Minibinder design against a bacterial Cu-Zn superoxide dismutase

A tyrosine on one of the target's strands is the landmark of this site on bacterial Cu-Zn superoxide dismutase, with a tryptophan on a nearby loop. All structures and outcomes here are computed, with a modelled interface score rather than an experiment ranking each candidate.

Target sequence: MKKMVIAAALLGLYGTAQAAPLSVQLDAVDANGVGKEVGKEVGTVSVEQTPYGLVFTPALSGLTPGLHGFHVHMNASCEAGLKDGKPSPAEAAGGHWDPDGTSRHGAPWEDNAHRGDLPPLYVDAHGKAEQPVLAPRLKSLDDLKGRALMVHAGGDNHADHPMPLGGGGVRVACGVIR

Starting 66-residue binder: QPSFKSEDEKMKAMGQLQARLIKRMKDADDDNLRDKYMSAYKRFQRAIANGDDAEILAAVADDEQQ

Here is the predicted structure of the unmutated complex.
């Protein structure tokens, strides 16, 4: 085998050849766990690896118009659970993915904040999210595997004030990232 | 005081600009150009987070002038 095989193997380490885009199916979630087995499909999010970070391209529908908080959560589950003794949508997903232990919600480019904090999704007047967002701190699709992708009811101001976790609030759509 | 004609127009313009900036970063053939587009993307995202419609409108207008 010639040296070209070694060069091709090195090129195969670029994200495009070895890290085909992921497709994450997102389903509606609610507090009662009714949708945890099979919630109504909201759509998919395609995730592409680029030199500047991961690009998330949604193909979602049935969402309220406006900005929606959009985050990677710790655990590979979208099941409802209990929070302070009350049913909570997609509680099993845990908090925003925070491998650095910052305990801080921030902008997608901030080093001292959750790595799972992504730019919010834009939902048009017809309830569709089709516009991509870029997460510059996420460089490898492998970092996402075993996590969950979450859409929230509210927006995201990239801070813990005036509302915690950017103000996204209630979880409305979730998908396990495999 | 320039403004968007409607919330729908604002949301559409925001999504389109975001998509164009991401595409330009992916297509850029040198690091300085990519960094320029990343800076524009960060500024645009900050304007959205702050609800600064004037800055959002300015970002859209600047992009259309390129």
């Amino acid at each position: 085998m010639k040296k070209m095989v070694i060069a091709a193997a090195l090129l195969g380490l670029y994200g495009t050849a070895q890290a085909a885009p992921l497709s994450v199916q997102l389903d509606a979630v609610d507090a009662n766990g009714v949708g945890k087995e099979v919630g109504k499909e909201v759509g998919t999010v395609s995730v592409e690896q680029t030199p500047y970070g991961l690009v998330f391209t949604p193909a979602l529908s049935g969402l309220t118009p406006g900005l929606h908080g959009f985050h990677v959560h710790m655990n590979a589950s979208c099941e409802a659970g209990l929070k302070d003794g009350k049913p909570s949508p997609a509680e099993a997903a845990g908090g925003h993915w925070d491998p650095d232990g910052t305990s801080r919600h921030g902008a997608p480019w901030e080093d001292n904040a959750h790595r799972g904090d992504l730019p919010p999704l834009y939902v048009d007047a017809h309830g569709k999210a089709e516009q991509p967002v870029l997460a510059p701190r996420l460089k490898s699709l492998d970092d996402l595997k075993g996590r969950a992708l979450m859409v929230h009811a509210g927006g995201d101001n990239h801070a813990d004030h005036p509302m915690p976790l950017g103000g996204g609030g209630v979880r409305v759509a979730c998908g396990v990232i495999r | 005081q320039p403004s968007f004609k409607s919330e729908d127009e604002k949301m559409k313009a925001m999504g389109q600009l975001q998509a164009r900036l991401i595409k330009r970063m992916k297509d850029a053939d040198d690091d300085n150009l990519r960094d320029k587009y990343m800076s524009a993307y960060k500024r645009f995202q900050r304007a959205i987070a702050n609800g600064d419609d004037a800055e959002i409108l300015a970002a859209v207008a600047d992009d259309e002038q390129q």

The tyrosine is the target's Y122, and the tryptophan is W109. The binder's helix 1 runs past Y122 and a hydrophobic patch of V55, P132, V133 and L134, while helix 2 meets Y52, L134 and W109. Replacements are always in the binder, and each candidate is built on and compared with the working design, the best so far.

The first candidate, K42→Y, is inferior by the score. The binder's K42, on helix 2, lies against the target's W109. The tyrosine variant has no reliably modelled binding position, so a rigid ring may fit here less well than a flexible chain.

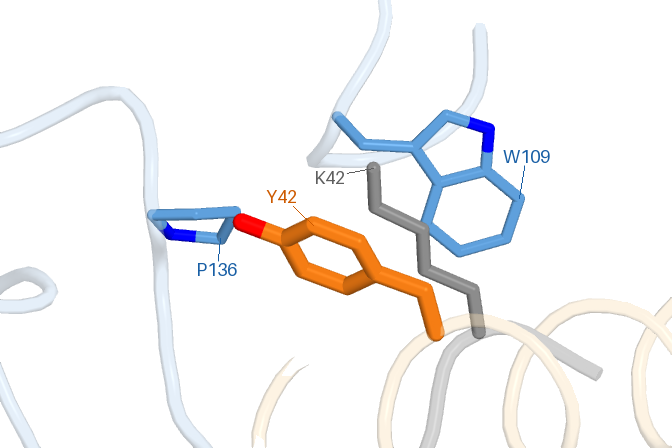
K42→Y near the target's W109 and P136, with the old side chain gray, the new one orange and target residues blue. The close-ups each come from a single predicted structure, whose polar contacts are dashed; the text counts only contacts that most of the models share.

I22→L is predicted to be harmful. The binder's I22, on helix 1, nestles among the target's V55, P132, V133 and L134, and with leucine the model cannot place the binder confidently. The two are equal in size and both hydrophobic, which suggests that shape matters.

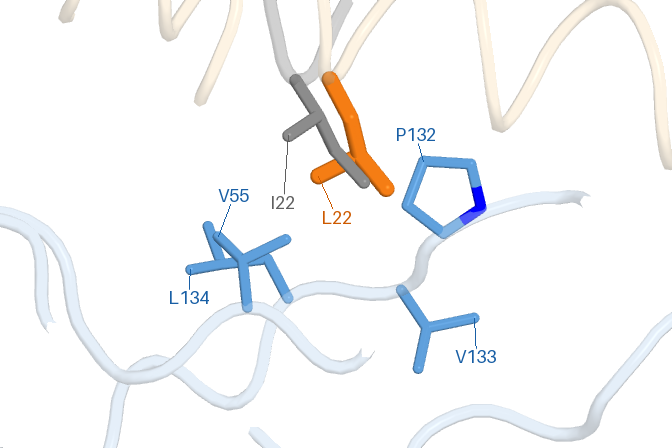
I22→L among the target's V55, P132, V133 and L134.

For R34→L, K42→R and Q45→L together, the predicted effect is negative. On helix 2, R34 originally touches the target's Y52, and K42 and Q45 rest on W109. The new complex is too uncertain to read, and no single replacement can be blamed.

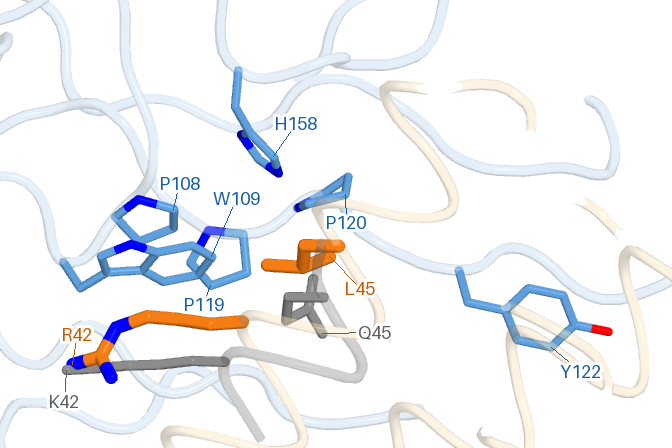
Q45→L and K42→R around the target's W109, P119 and H158.

Combining M11→F, I22→W and R34→D gives an inferior score. The original residues meet the target's G66, L67 and Y122 (M11), the hydrophobic patch (I22) and Y52 (R34). No dependable arrangement emerges; crowding by tryptophan is plausible, but the other ring or the charge reversal could also be responsible.

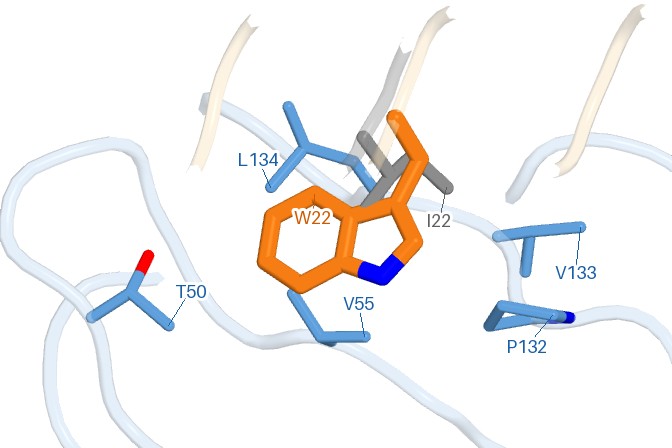
I22→W beside the target's V55, P132, V133 and L134.

M14→T, A19→T and Q45→I are jointly predicted to be harmful. M14 covers the target's L67 and Y122, A19 touches P132, and Q45 meets W109. The variant's placement is uncertain. All three new side chains are β-branched, which may strain the helices.

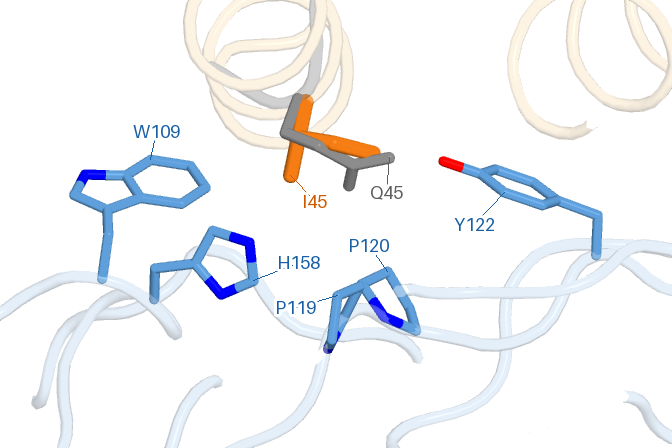
Q45→I near the target's W109, P119 and H158, with the variant laid onto the earlier design's pose.

The pair K26→S and K42→G scores as inferior. Serine cannot reproduce the salt bridge from the binder's K26 to the target's E48, and glycine offers W109 no side chain. Either loss could explain why the model finds no convincing complex.

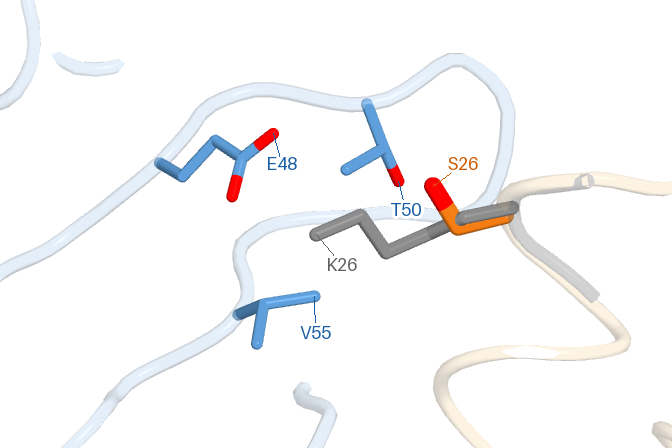
K26→S near the target's E48, T50 and V55, with the variant superimposed on the earlier design's pose.

M38→V has a negative predicted effect. Methionine reaches from helix 2 to the target's L134, and the shorter valine may fall short, though the variant is not docked reliably enough to tell. The starting sequence is still the working design.

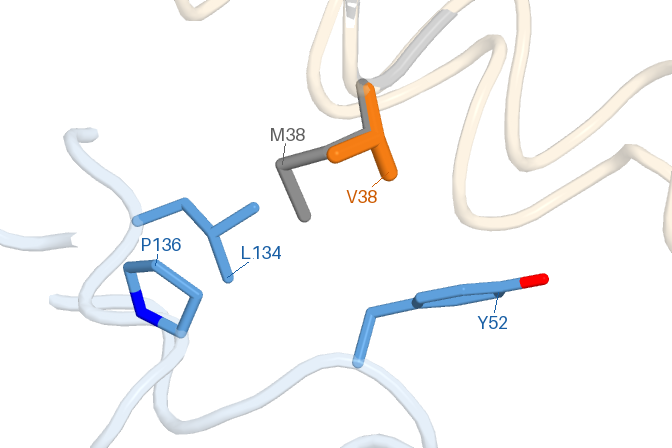
M38→V near the target's Y52, L134 and P136, with the variant overlaid on the earlier design's pose.

M11→L with G15→Y is superior by the score. Glycine only grazes the target's Q131, whereas the binder's new Y15 lies against L67, P120, L121, Y122 and Q131 and hydrogen-bonds to the P120 backbone. L11 keeps L67 and Y122 but loses G66, and the binder's D8 gains a hydrogen bond to Y122. Filling the space beside helix 1 is the likely benefit, although the replacements are not tested separately. Both enter the working design.

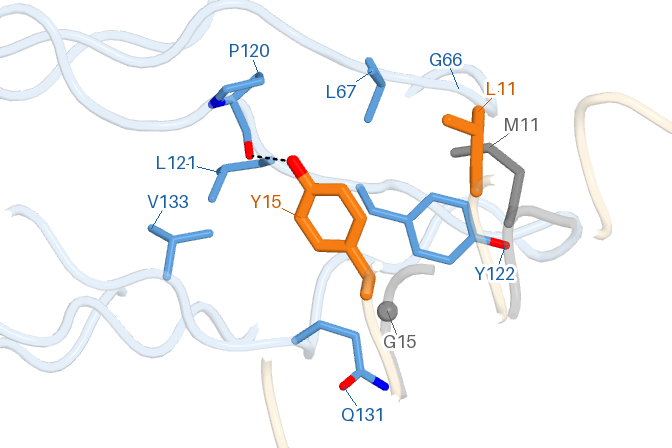
G15→Y and M11→L beside the target's L67, P120, Y122 and Q131.

M14→A is predicted to be helpful by a large margin and is carried forward. M14 no longer touches the target consistently in the working design, and neither does alanine. Elsewhere, the binder's L11 gains the target's G66 and K42 returns to W109, while other helix 2 contacts come and go. These shifts do not clearly explain the gain; a small, helix-favoring residue may let the binder settle better.

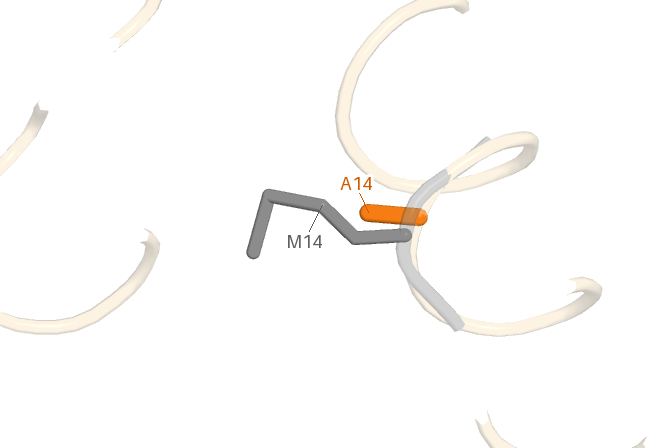
M14→A, with no target residue close enough to be drawn.

L11→V with M38→D is far inferior by the score. L11 covers the target's G66, L67 and Y122, and M38 now spans Y52, L134 and P136. The binder loses any well-defined placement, perhaps because valine reaches less far or because aspartate brings a charge onto a largely nonpolar surface.

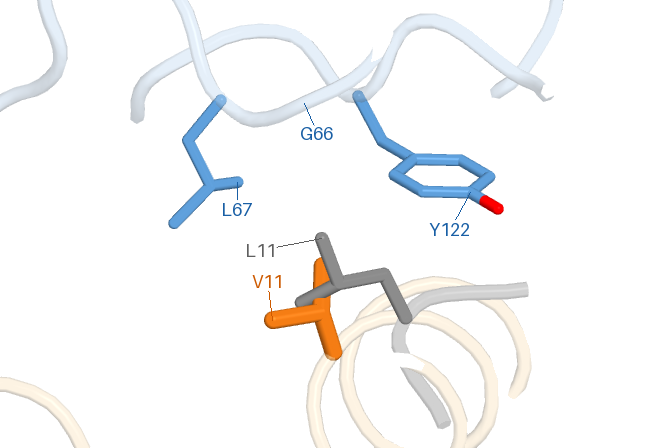
L11→V next to the target's G66, L67 and Y122.

Q16→V, M25→I and R34→G are together predicted to be harmless, scoring about level. Position 16 skims the target's Q131 either way, and I25 keeps methionine's contacts with Y52 and L134. G34 nearly loses Y52, but the binder's D31 and D35 gain hydrogen bonds to it, possibly compensating. The working design stays unchanged.

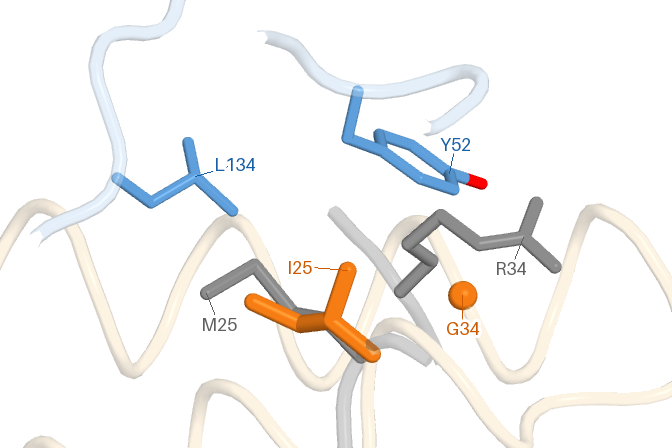
M25→I and R34→G beside the target's Y52 and L134.

The predicted effect of L11→M, Y15→G and N32→D is strongly negative. Glycine gives up the tyrosine's packing and its hydrogen bond to the target's P120, M11 misses G66, and the binder's D8 and K12 lose contacts with Y122. Position 32 has no lasting target contact in either form. This supports the value of Y15 without isolating it.

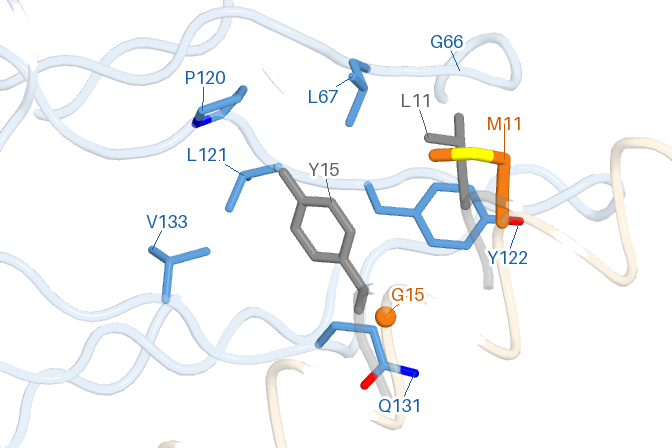
Y15→G and L11→M near the target's G66, L67, P120 and Y122.

L11→W, Y15→W and I22→Y prove far inferior by the score. The outgoing residues line helix 1's contact face, from the target's L67 and Y122 to the hydrophobic patch. No trustworthy complex is modelled, possibly because the larger side chains overfill surfaces that are already covered.

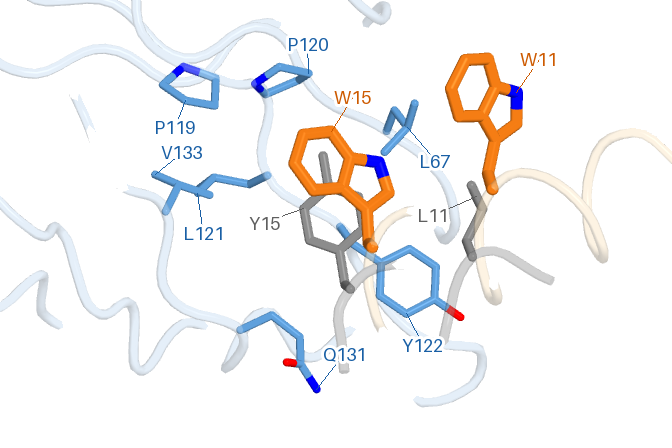
Y15→W and L11→W around the target's L67, P120, Y122 and Q131.

Q45→E, R46→L and I48→V are predicted to be helpful as a set. E45 keeps the target's W109, adds P119 and H158, and hydrogen-bonds to the histidine, a natural partner for a carboxylate. L46 packs against W109, which arginine only brushes, while position 48 remains at the fringe of L67. Better coverage of these loops probably explains the gain, and all three join the working design.

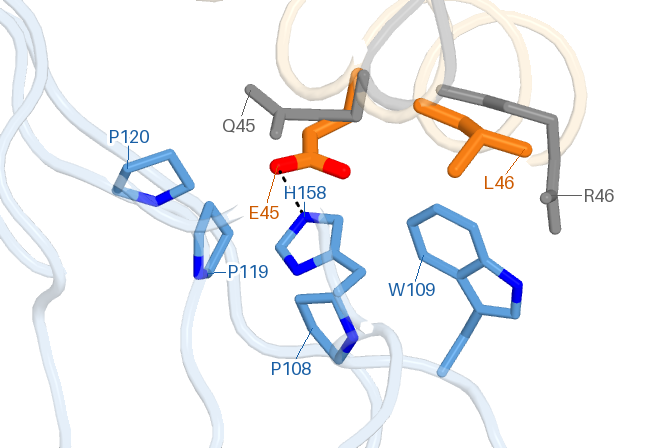
Q45→E and R46→L by the target's W109, P119 and H158.

D35→K with A59→L is inferior by the score. Neither position, on helices 2 and 3 respectively, holds a target contact before or after. The binder's D8 loses its backbone hydrogen bond to Y122 and its packing against A125, while Q18 gains P132 and V133. Any effect is presumably indirect, and neither replacement is kept.

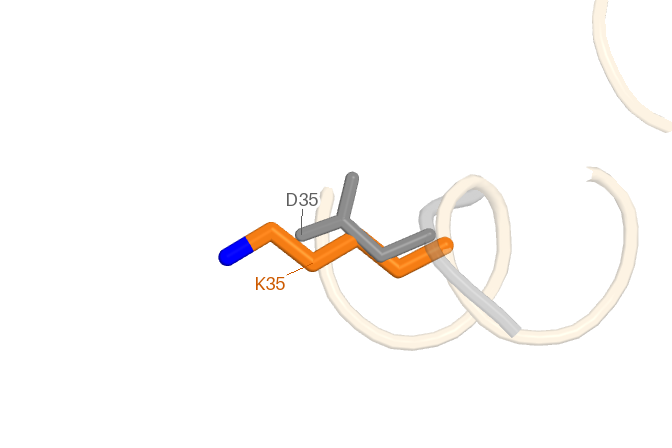
D35→K, with no target residue near enough to be shown.

The best design carries M11→L, M14→A, G15→Y, Q45→E, R46→L and I48→V. It is far superior to the start by the score, and its interface is predicted with confidence.

Final sequence: QPSFKSEDEKLKAAYQLQARLIKRMKDADDDNLRDKYMSAYKRFELAVANGDDAEILAAVADDEQQ

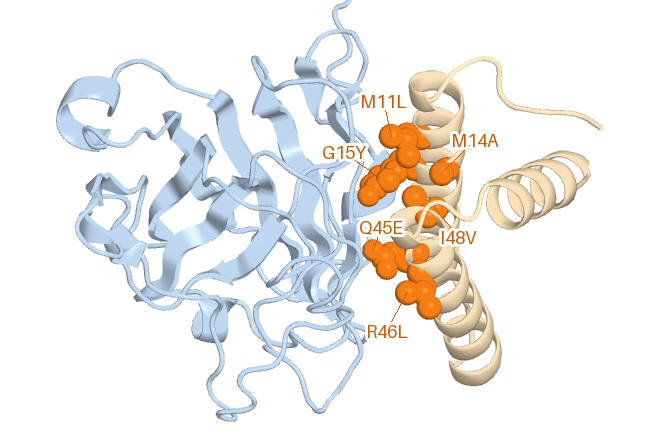
The final complex, with the target pale blue, the binder pale orange and side chains that differ from the start as orange spheres.

On helix 1, the predictions favor surrounding the target's Y122 with a hydrogen-bonding D8, a medium hydrophobic residue at 11, and a tyrosine at 15 that also reaches the P120 backbone. Position 14 does better small. Isoleucine at 22 and methionine at 38 suit the hydrophobic surface around the target's L134, whose backbone hydrogen-bonds to the binder's Y41, and K26 supplies a positive charge for the target's E48. On helix 2, the favored combination sets K42 and a nonpolar L46 against the target's W109, with E45 bonding to H158.

The predictions disfavor leucine at 22, valine at 38 and tyrosine at 42, each tested alone. On the weaker evidence of combined replacements, they also disfavor bulky rings at 11 and 22, losing Y15, a charge at 38, and cutting back K26 and K42.